The target is a GNAT family acetyltransferase from Bacillales, possibly a single domain of it: MNIAFKRMSEKEFRVYFEDKVERYSHVLSENAHEASNEEPLSKARKQLNNLLPKGTETPSHHLFNIYQADELIGYVWIKVEKEKKSAFLYEIYIFEKYRGKGFGTRVMKHMEVWLEEEGILYFKLHVFGRNEGARKLYEELGFEIAGINMMKTIN

The binder is a nanobody, which starts as: QVQLQESGGGLVQAGGSLRLSCAASGRTPSLYRMGWFRQAPGKEREFVAAVSLDFGSTYNADSVKGRFTISRDNAKNTVSLQMNSLKPEDTAVYYCAADLTVSLTRTEYDYWGQGTQVTVSS

In silico complex, binder last:
């Protein structure tokens, strides 16, 4: 099993960023429980620009291509705050043609090895409540619920 | 293209010290790591040490542990190798290497310098 992460070049990041804007706009449309006139694609771009104002040079944020051998299979976006010994996973994205083959688990385990090498103790993430598959995977990998955001529609 | 420039090589007596430096320049991607390798006459190139540019974490080959220290410099994409208690066996051409691979232990690197000679006399 030959998983490798490599830092994105500026050119590769631009490709990733536009892809992420598109995918994230659908997440916002599906999970926005708020009144809004803002177009989802524009909202997604604005939010992602706020998180990554300097792209690949944004402090504490790391963007990697994922390779299986020499084949690109996905992306990782993670924030690492070494002074807090903490990391927050913003995205692990495996391209559709590589899904269902155990790569998600292998990539997460490879990432943990790297975080351990860098002295990180706290590996965090967020998953939407309706994404039960991802939640089950993370629990099997040893993640615990750190908190729950709840909502109610008032009639 | 990334270009790597080594400096600080030379002749030193056994037991002495030497400090090598390496800077990456050119159209530099966001490098993850830099490292040092060496090659003595008639031998294969061998790994010496590596450092993460973002985190400063290091990994040294067993043959140089306790004697050599790799560190990143304040200048972006610049690293140094402090070599103490030098032995004649440390005589070699020392090569700087760098790439984007997120690992300290893998020895495959994409970018290489031209090398600097270190000679340790007895």
């Amino acid at each position: 099993m030959n998983i490798a992460f490599k830092r994105m070049s500026e050119k590769e990041f631009r490709v990733y960023f536009e892809d992420k804007v598109e995918r994230y706009s659908h997440v916002l449309s599906e999970n926005a429980h708020e009144a809004s006139n803002e177009e989802p694609l524009s909202k997604a771009r604005k939010q992602l620009n706020n998180l990554l104002p300097k792209g690949t040079e944004t402090p504490s944020h790391h963007l990697f291509n994922i390779y299986q051998a020499d084949e690109l299979i996905g992306y990782v976006w993670i924030k690492v705050e070494k002074e807090k010994k903490s990391a927050f996973l913003y995205e692990i994205y495996i391209f559709e043609k590589y899904r269902g083959k155990g790569f998600g688990t292998r990539v997460m385990k490879h990432m943990e090895v790297w975080l351990e090498e860098e002295g990180i103790l706290y590996f965090k993430l967020h998953v939407f409540g309706r994404n039960e598959g991802a939640r089950k995977l993370y629990e099997e990998l040893g993640f615990e619920i750190a908190g729950i955001n709840m909502m109610k529609t008032i009639n | 293209q990334v270009q790597l420039q080594e400096s600080g090589g030379g002749l030193v007596q056994a037991g002495g010290s030497l400090r090598l430096s390496c800077a990456a320049s050119g159209r530099t991607p966001s490098l993850y790591r830099m490292g040092w390798f060496r090659q003595a006459p008639g031998k294969e190139r061998e790994f010496v040490a590596a450092v993460s540019l973002d985190f400063g974490s290091t990994y040294n080959a067993d043959s140089v542990k306790g004697r050599f220290t790799i560190s990143r410099d304040n200048a972006k994409n610049t690293v140094s190798l402090q070599m103490n208690s030098l032995k004649p066996e440390d005589t070699a051409v020392y090569y700087c290497a760098a790439d984007l691979t997120v690992s300290l232990t893998r020895t495959e690197y994409d970018y290489w310098g031209q090398g600097t000679q270190v000679t340790v006399s007895s």

The site spans the target's strand residues I3 to R7, H62, F64, Y67 and V80, loop residue N2, and helix residues K82, H110, V113, W114, E117 and E118. Numbering runs sequentially along each chain, without an antibody scheme, and every swap is in the binder. Each structure here is a model, and each verdict on binding is a prediction drawn from it.

Initially, the binder's CDR1 reaches the target's R7, W114 and E118, chiefly through Y32. In CDR2, F55 lies against the target's H62, V80, K82, W114 and E118. In CDR3, L100 and V102 pair their backbones with the target's R7 and F5. Each candidate is compared with the parent sequence, the best design up to that point.

Would D54L/T101Y likely compromise the binder's hold on the target? Yes, severely, by prediction. In CDR2, D54 forms a salt bridge with the target's R7 and a hydrogen bond with H62, and leucine can make neither. In CDR3, T101 only brushes the target's F5 and K6. The candidate finds no reliable pose, and we cannot divide the blame between its swaps.

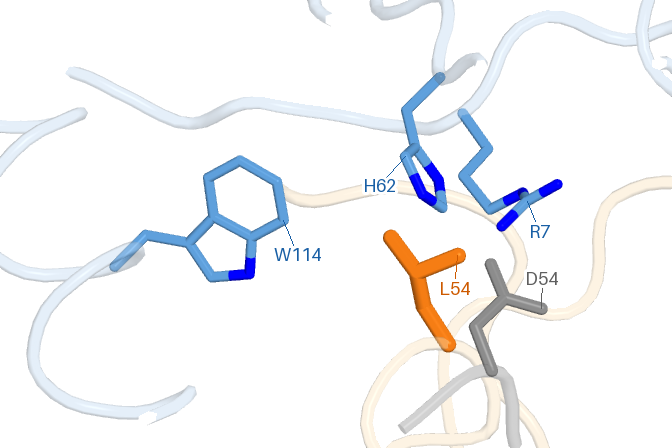
D54L laid onto the parent's pose near the target's R7, H62 and W114, with the old side chain gray, the new one orange and target residues blue. Here and below, any dashes link polar atoms that lie close in one sampled model; the text follows the consensus of the predictions, so the two can differ.

Is L104G worth making? Probably not; binding is predicted to fall steeply. This CDR3 leucine hardly meets the target's E117, so lost contact explains little. Glycine may make the loop too flexible, which would fit the absence of a convincing pose.

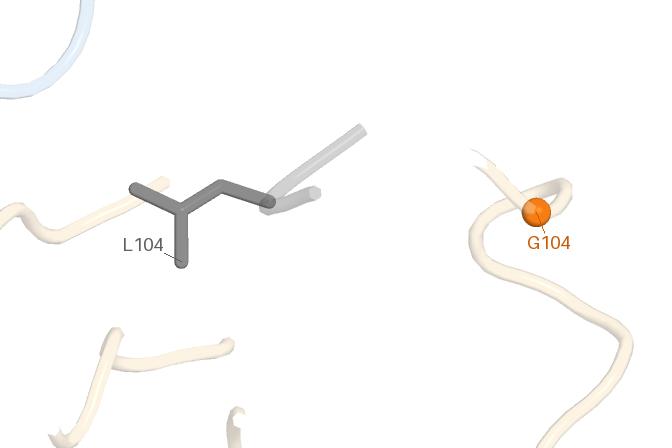
L104G laid onto the parent's pose, with no target residue close enough to draw.

Is Y32D affinity-enhancing, affinity-reducing or neutral? Strongly affinity-reducing, in the model. The CDR1 tyrosine rests against the target's R7 and W114 and hydrogen-bonds to W114 and E118. Aspartate lacks the ring and the reach, and would bring negative charge toward E118. No dependable pose emerges.

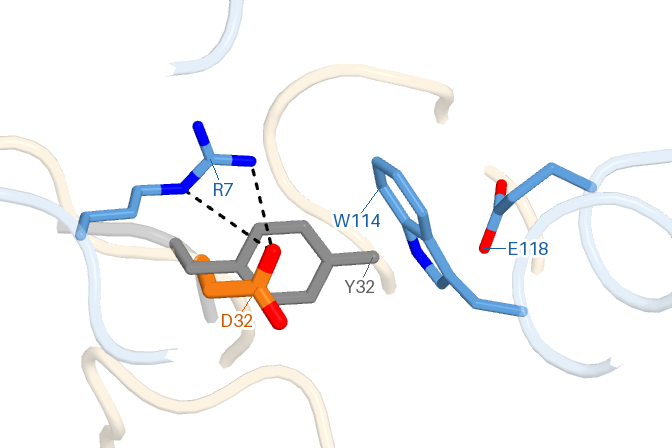
Y32D with the target's R7, W114 and E118.

Would L31P help or hurt the interaction? It is expected to hurt badly. L31 only grazes the target's R7, yet the modelled complex becomes unreliable. Proline restricts the backbone and removes an amide hydrogen, so it may distort CDR1 right beside Y32.

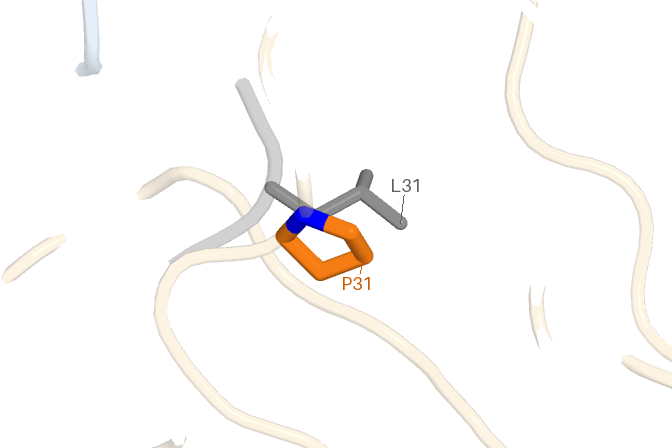
L31P, with no target residue near enough to be shown.

Would D54E weaken the binder's grip? Unlikely; the grip is predicted to tighten, and this becomes the parent sequence. Glutamate keeps the charge and adds one carbon. It still lies against the target's H62, but loses the hydrogen bond there and the salt bridge to R7. The binder's S30 also lets go of R7, while its R106 gains a hydrogen bond to the target's H110. That trade does not obviously explain the gain.

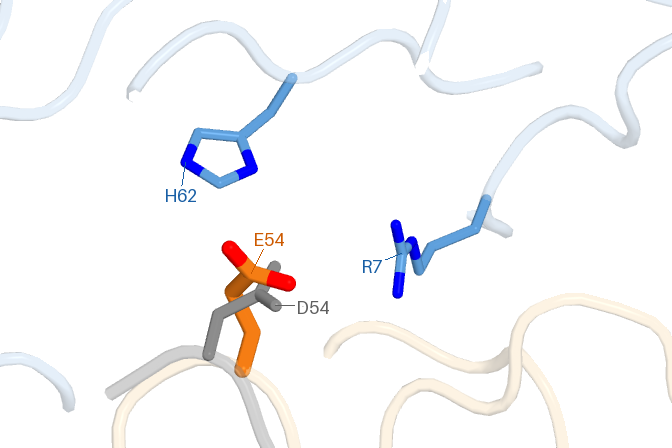
D54E with the target's R7 and H62.

Is V102I worth a try? Not on this parent; a large loss of binding is predicted. V102 bonds backbone to backbone with the target's F5 and nestles among F5, K6, F64 and W114. Isoleucine is only one carbon larger, but the candidate has no trustworthy pose. Perhaps the loop, as it sits, leaves no spare room.

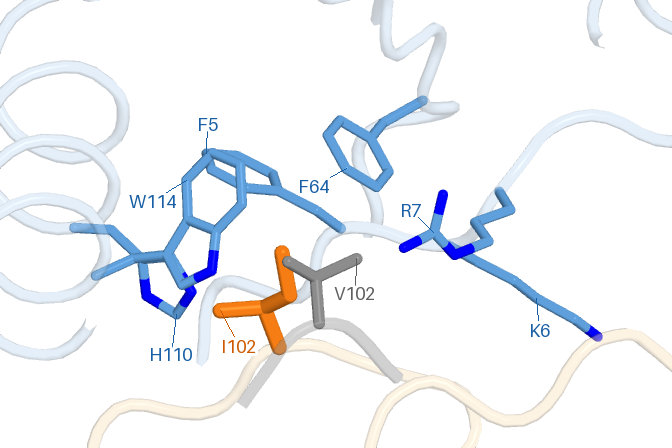
V102I among the target's F5, K6, R7, F64, H110 and W114.

How should we classify V102I/S103R? As affinity-reducing by prediction, though less so than V102I alone. With arginine replacing a serine that skims the target's E117, a shifted pose appears. I102 keeps the F5 backbone bond and adds one to the target's H110, which R103 just brushes, along with A4. CDR2 gains contacts with the target's E117 and E118. However, the binder's L104 and T105 lose their hydrogen bonds to E117, and Y32 leaves the target's R7, which may outweigh those gains.

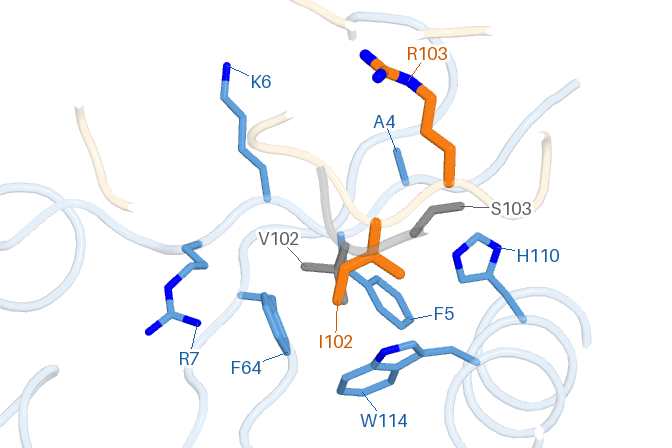
V102I/S103R with the target's A4, F5, F64, H110 and W114.

Does Y59F/V102I help or hurt? It hurts greatly, the model suggests, leaving no credible pose. Y59, in CDR2, has no lasting target contact, and phenylalanine merely removes its hydroxyl. V102I already fares this poorly alone, so we learn only that Y59F does not rescue it.

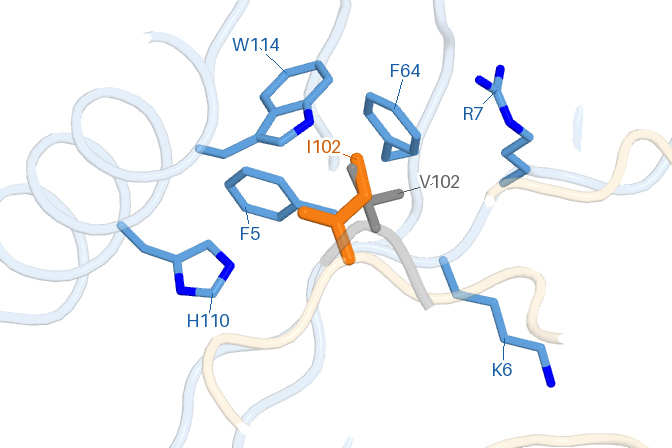
V102I with the target's F5, K6, R7, F64, H110 and W114.

Would L31N/S52Y compromise the hold? Yes, a sharp weakening is predicted. In this parent, L31 makes a backbone hydrogen bond to the target's R7, and S52 in CDR2 lies at the edge of the target's E118. Asparagine might unsettle CDR1, or tyrosine might crowd a space suited to serine. With no reliable pose, either remains possible.

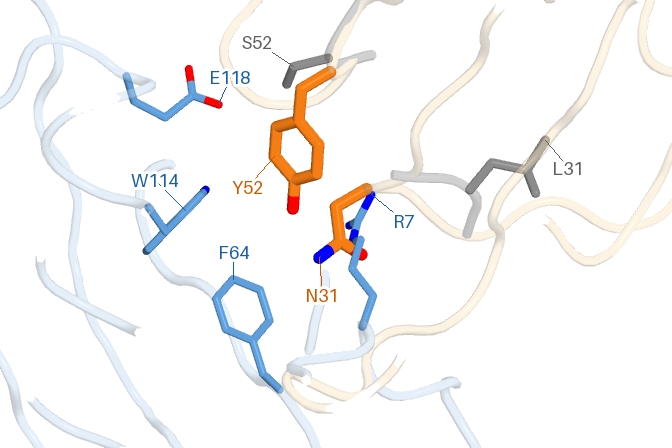
L31N/S52Y laid onto the parent's pose near the target's R7, F64, W114 and E118.

Would L31I/Y32Q pay off? Probably not; predicted binding drops a long way. I31 loses the backbone bond to the target's R7. Q32 still touches R7 but makes neither of tyrosine's hydrogen bonds to the target's W114 and E118. The binder's T101 gains contact with the target's K6, while its R106 releases the target's I3 and H110. Together with Y32D, this suggests that polarity cannot substitute for tyrosine, although I31 may share responsibility.

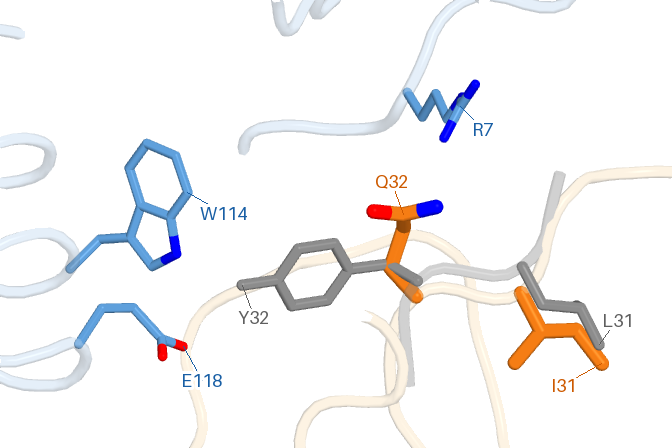
L31I/Y32Q with the target's R7, W114 and E118.

Does P29F raise affinity, lower it or leave it alone? It lowers the computed affinity greatly, and no firm pose remains. P29 makes no consistent contact with the target, so contacts offer no explanation. Its rigid ring may help to shape CDR1.

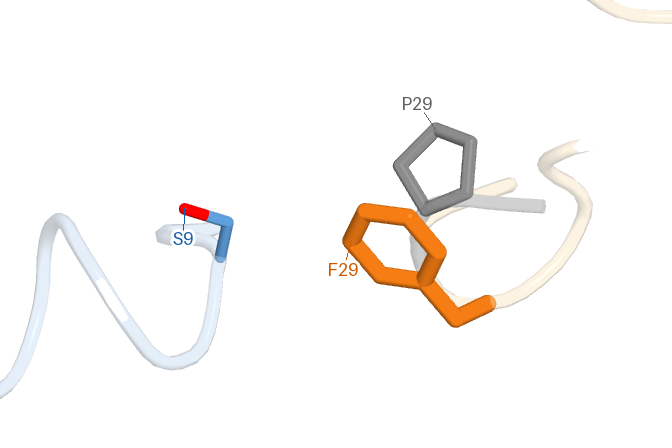
P29F near the target's S9.

Would S30I/T101F help the interaction or hurt it? The prediction is that it hurts severely. The binder's S30 lightly touches the target's R7 and E57, and T101 does the same at F5 and K6. Both swaps put larger hydrophobic groups near charged residues, but without a dependable pose we cannot say which is at fault.

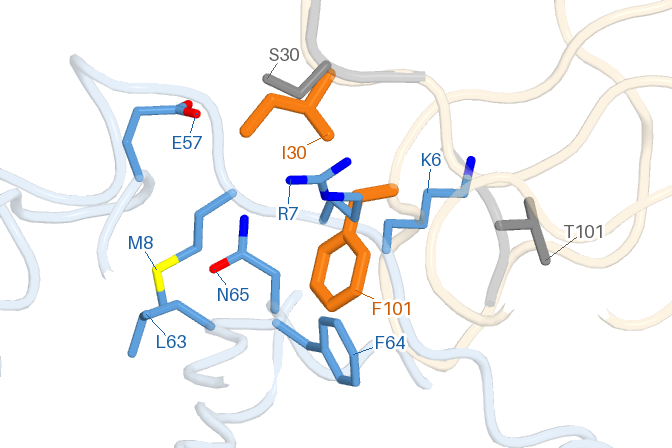
S30I/T101F laid onto the parent's pose near target residues including K6, R7, E57 and F64.

Is L100T/T101Y likely to loosen the hold? No, it is predicted to tighten it, and both swaps join the parent sequence. T100 gives up leucine's contact with the target's K6 and the backbone bond to R7, while Y101 settles against the target's A4 and K6. The binder's S52 and S57 gain contacts with the target's E118, though R106 releases I3 and H110. A smaller residue at 100 may make room for the ring, since both earlier candidates with an aromatic at 101 kept L100. Those carried other swaps too, so this is only an inference.

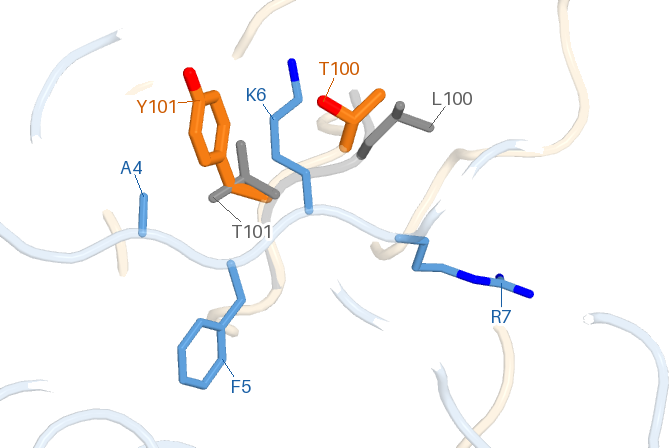
L100T/T101Y with the target's A4, F5, K6 and R7.

Is there anything to gain from L104G/T105S? Probably not; binding is expected to fall heavily. L104 now lies against the target's E117 and bonds to it through the backbone, and T105 hydrogen-bonds to it too. Trimming both leaves no convincing pose. Serine keeps a hydroxyl, and L104G was damaging alone earlier, so glycine is the likelier cause.

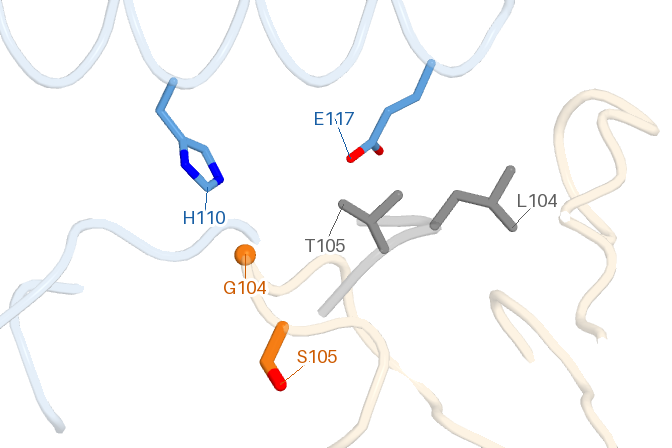
L104G/T105S laid onto the parent's pose near the target's H110 and E117.

Which category does V102I fall into on this parent? Strongly affinity-reducing, as modelled. V102 still sits among the target's F5, K6, F64 and W114, and isoleucine again yields no reliable pose. The changes at 100 and 101 are apparently not enough to accommodate it.

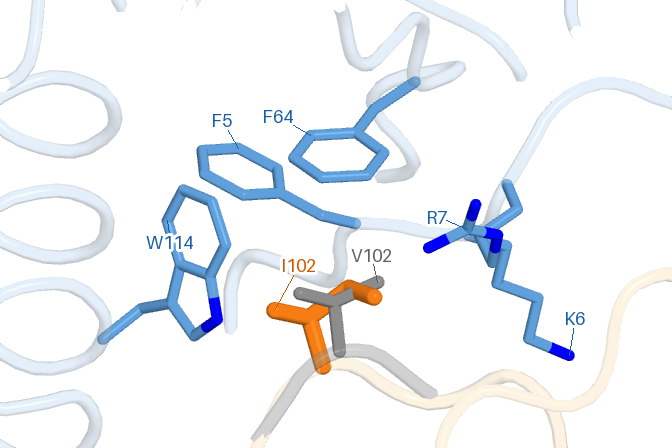
V102I with the target's F5, K6, R7, F64 and W114.

Would P29F/E54D help or hurt? It would hurt a great deal, by prediction, with no trustworthy pose. This shortens the acid lying against the target's H62 and replaces the non-contacting CDR1 proline. Each swap runs against an earlier result, so neither can be singled out.

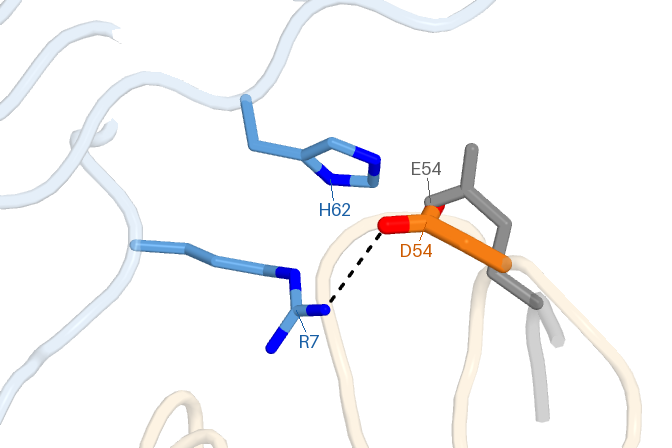
E54D with the target's R7 and H62.

Would P29F/Y59F compromise the binder's grip? Yes, the predicted loss is large. Neither residue holds steadily to the target, yet the pose becomes unreliable. P29F is common to three such results, which points toward it, although Y59F is never tested alone.

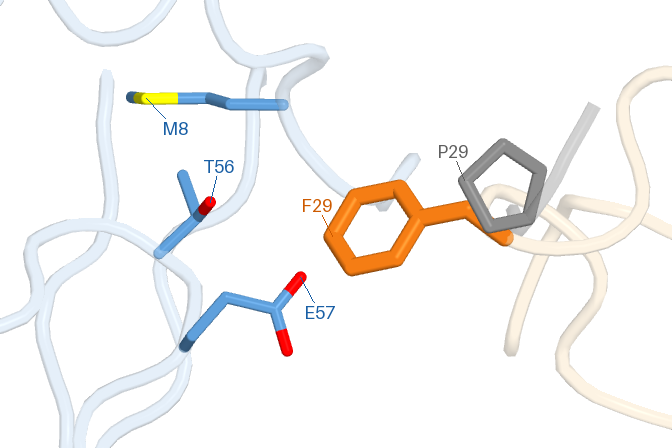
P29F near the target's M8, T56 and E57.

Is V102I/S103R worth making on this parent? Probably, yes. A gain in binding is predicted, and both swaps are kept. The pose shifts, and I102 keeps the F5 backbone bond, fits against the target's F5, F64 and W114, and adds a backbone bond to H110. R103 only grazes the target's A4 and H110. The binder's L104 and T105 again lose their bonds to the target's E117, but this time L104 settles on H110 and V113, and Y101 reaches the target's Y67. Since V102I alone fares badly, R103 seems to permit the shift, and L100T/T101Y seems to make it profitable.

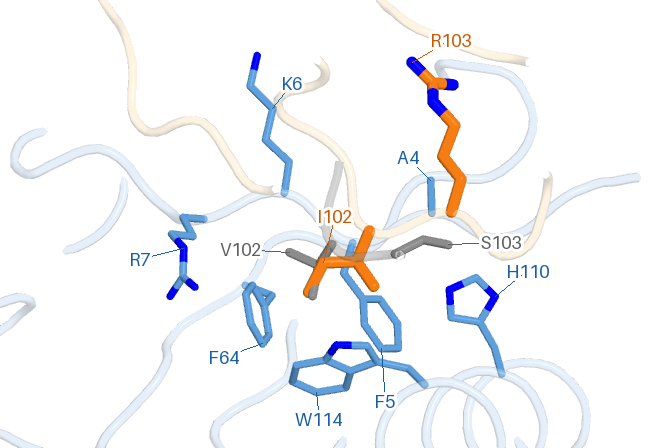
V102I/S103R with the target's A4, F5, F64, H110 and W114.

The best design overall carries D54E/L100T/T101Y/V102I/S103R: QVQLQESGGGLVQAGGSLRLSCAASGRTPSLYRMGWFRQAPGKEREFVAAVSLEFGSTYNADSVKGRFTISRDNAKNTVSLQMNSLKPEDTAVYYCAADTYIRLTRTEYDYWGQGTQVTVSS

It is predicted to bind far better than the starting nanobody, with moderate confidence in the modelled interface.

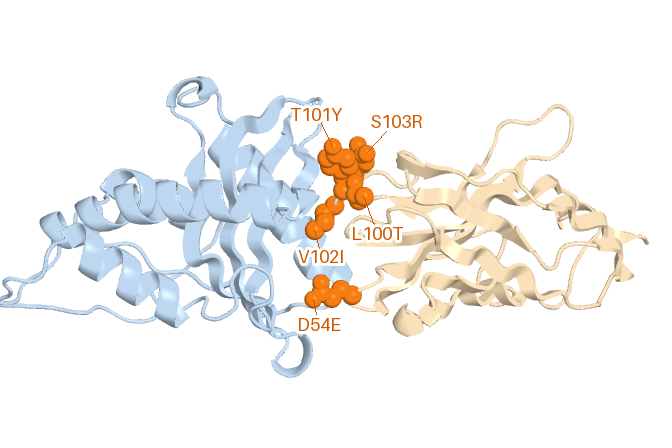
The final complex, with the target pale blue, the binder pale orange and the changed side chains as orange spheres.

So what does this target want? The predictions favor a CDR3 that pairs its backbone with the target's F5 and covers the hydrophobic surface beside it. That means a branched aliphatic residue at binder position 102 against the target's F5, F64 and W114, and leucine at 104 against H110, V113 and W114. Tyrosine at 101, accompanied by threonine at 100, covers the target's A4, K6 and Y67. Isoleucine at 102 is favored only with that pair and R103.

Around this core, the models favor the binder's Y32 bonding to the target's W114 and E118, and its aromatic F55 lying across H62, V80, K82, W114 and E118. The binder's hydroxyl-bearing S52, S57 and Y59 supply hydrogen bonds around the target's E117 and E118. In the final model, the binder's E54 pairs with the target's R7, and its R106 with the target's E117, though positions 55, 57 and 106 are never varied.

The predictions argue against replacing Y32, putting glycine at 104, or disturbing CDR1 with P29F or L31P, even where direct contact is slight. They also show that a swap must be judged with its neighbors, because the same pair can lose on one parent and win on another.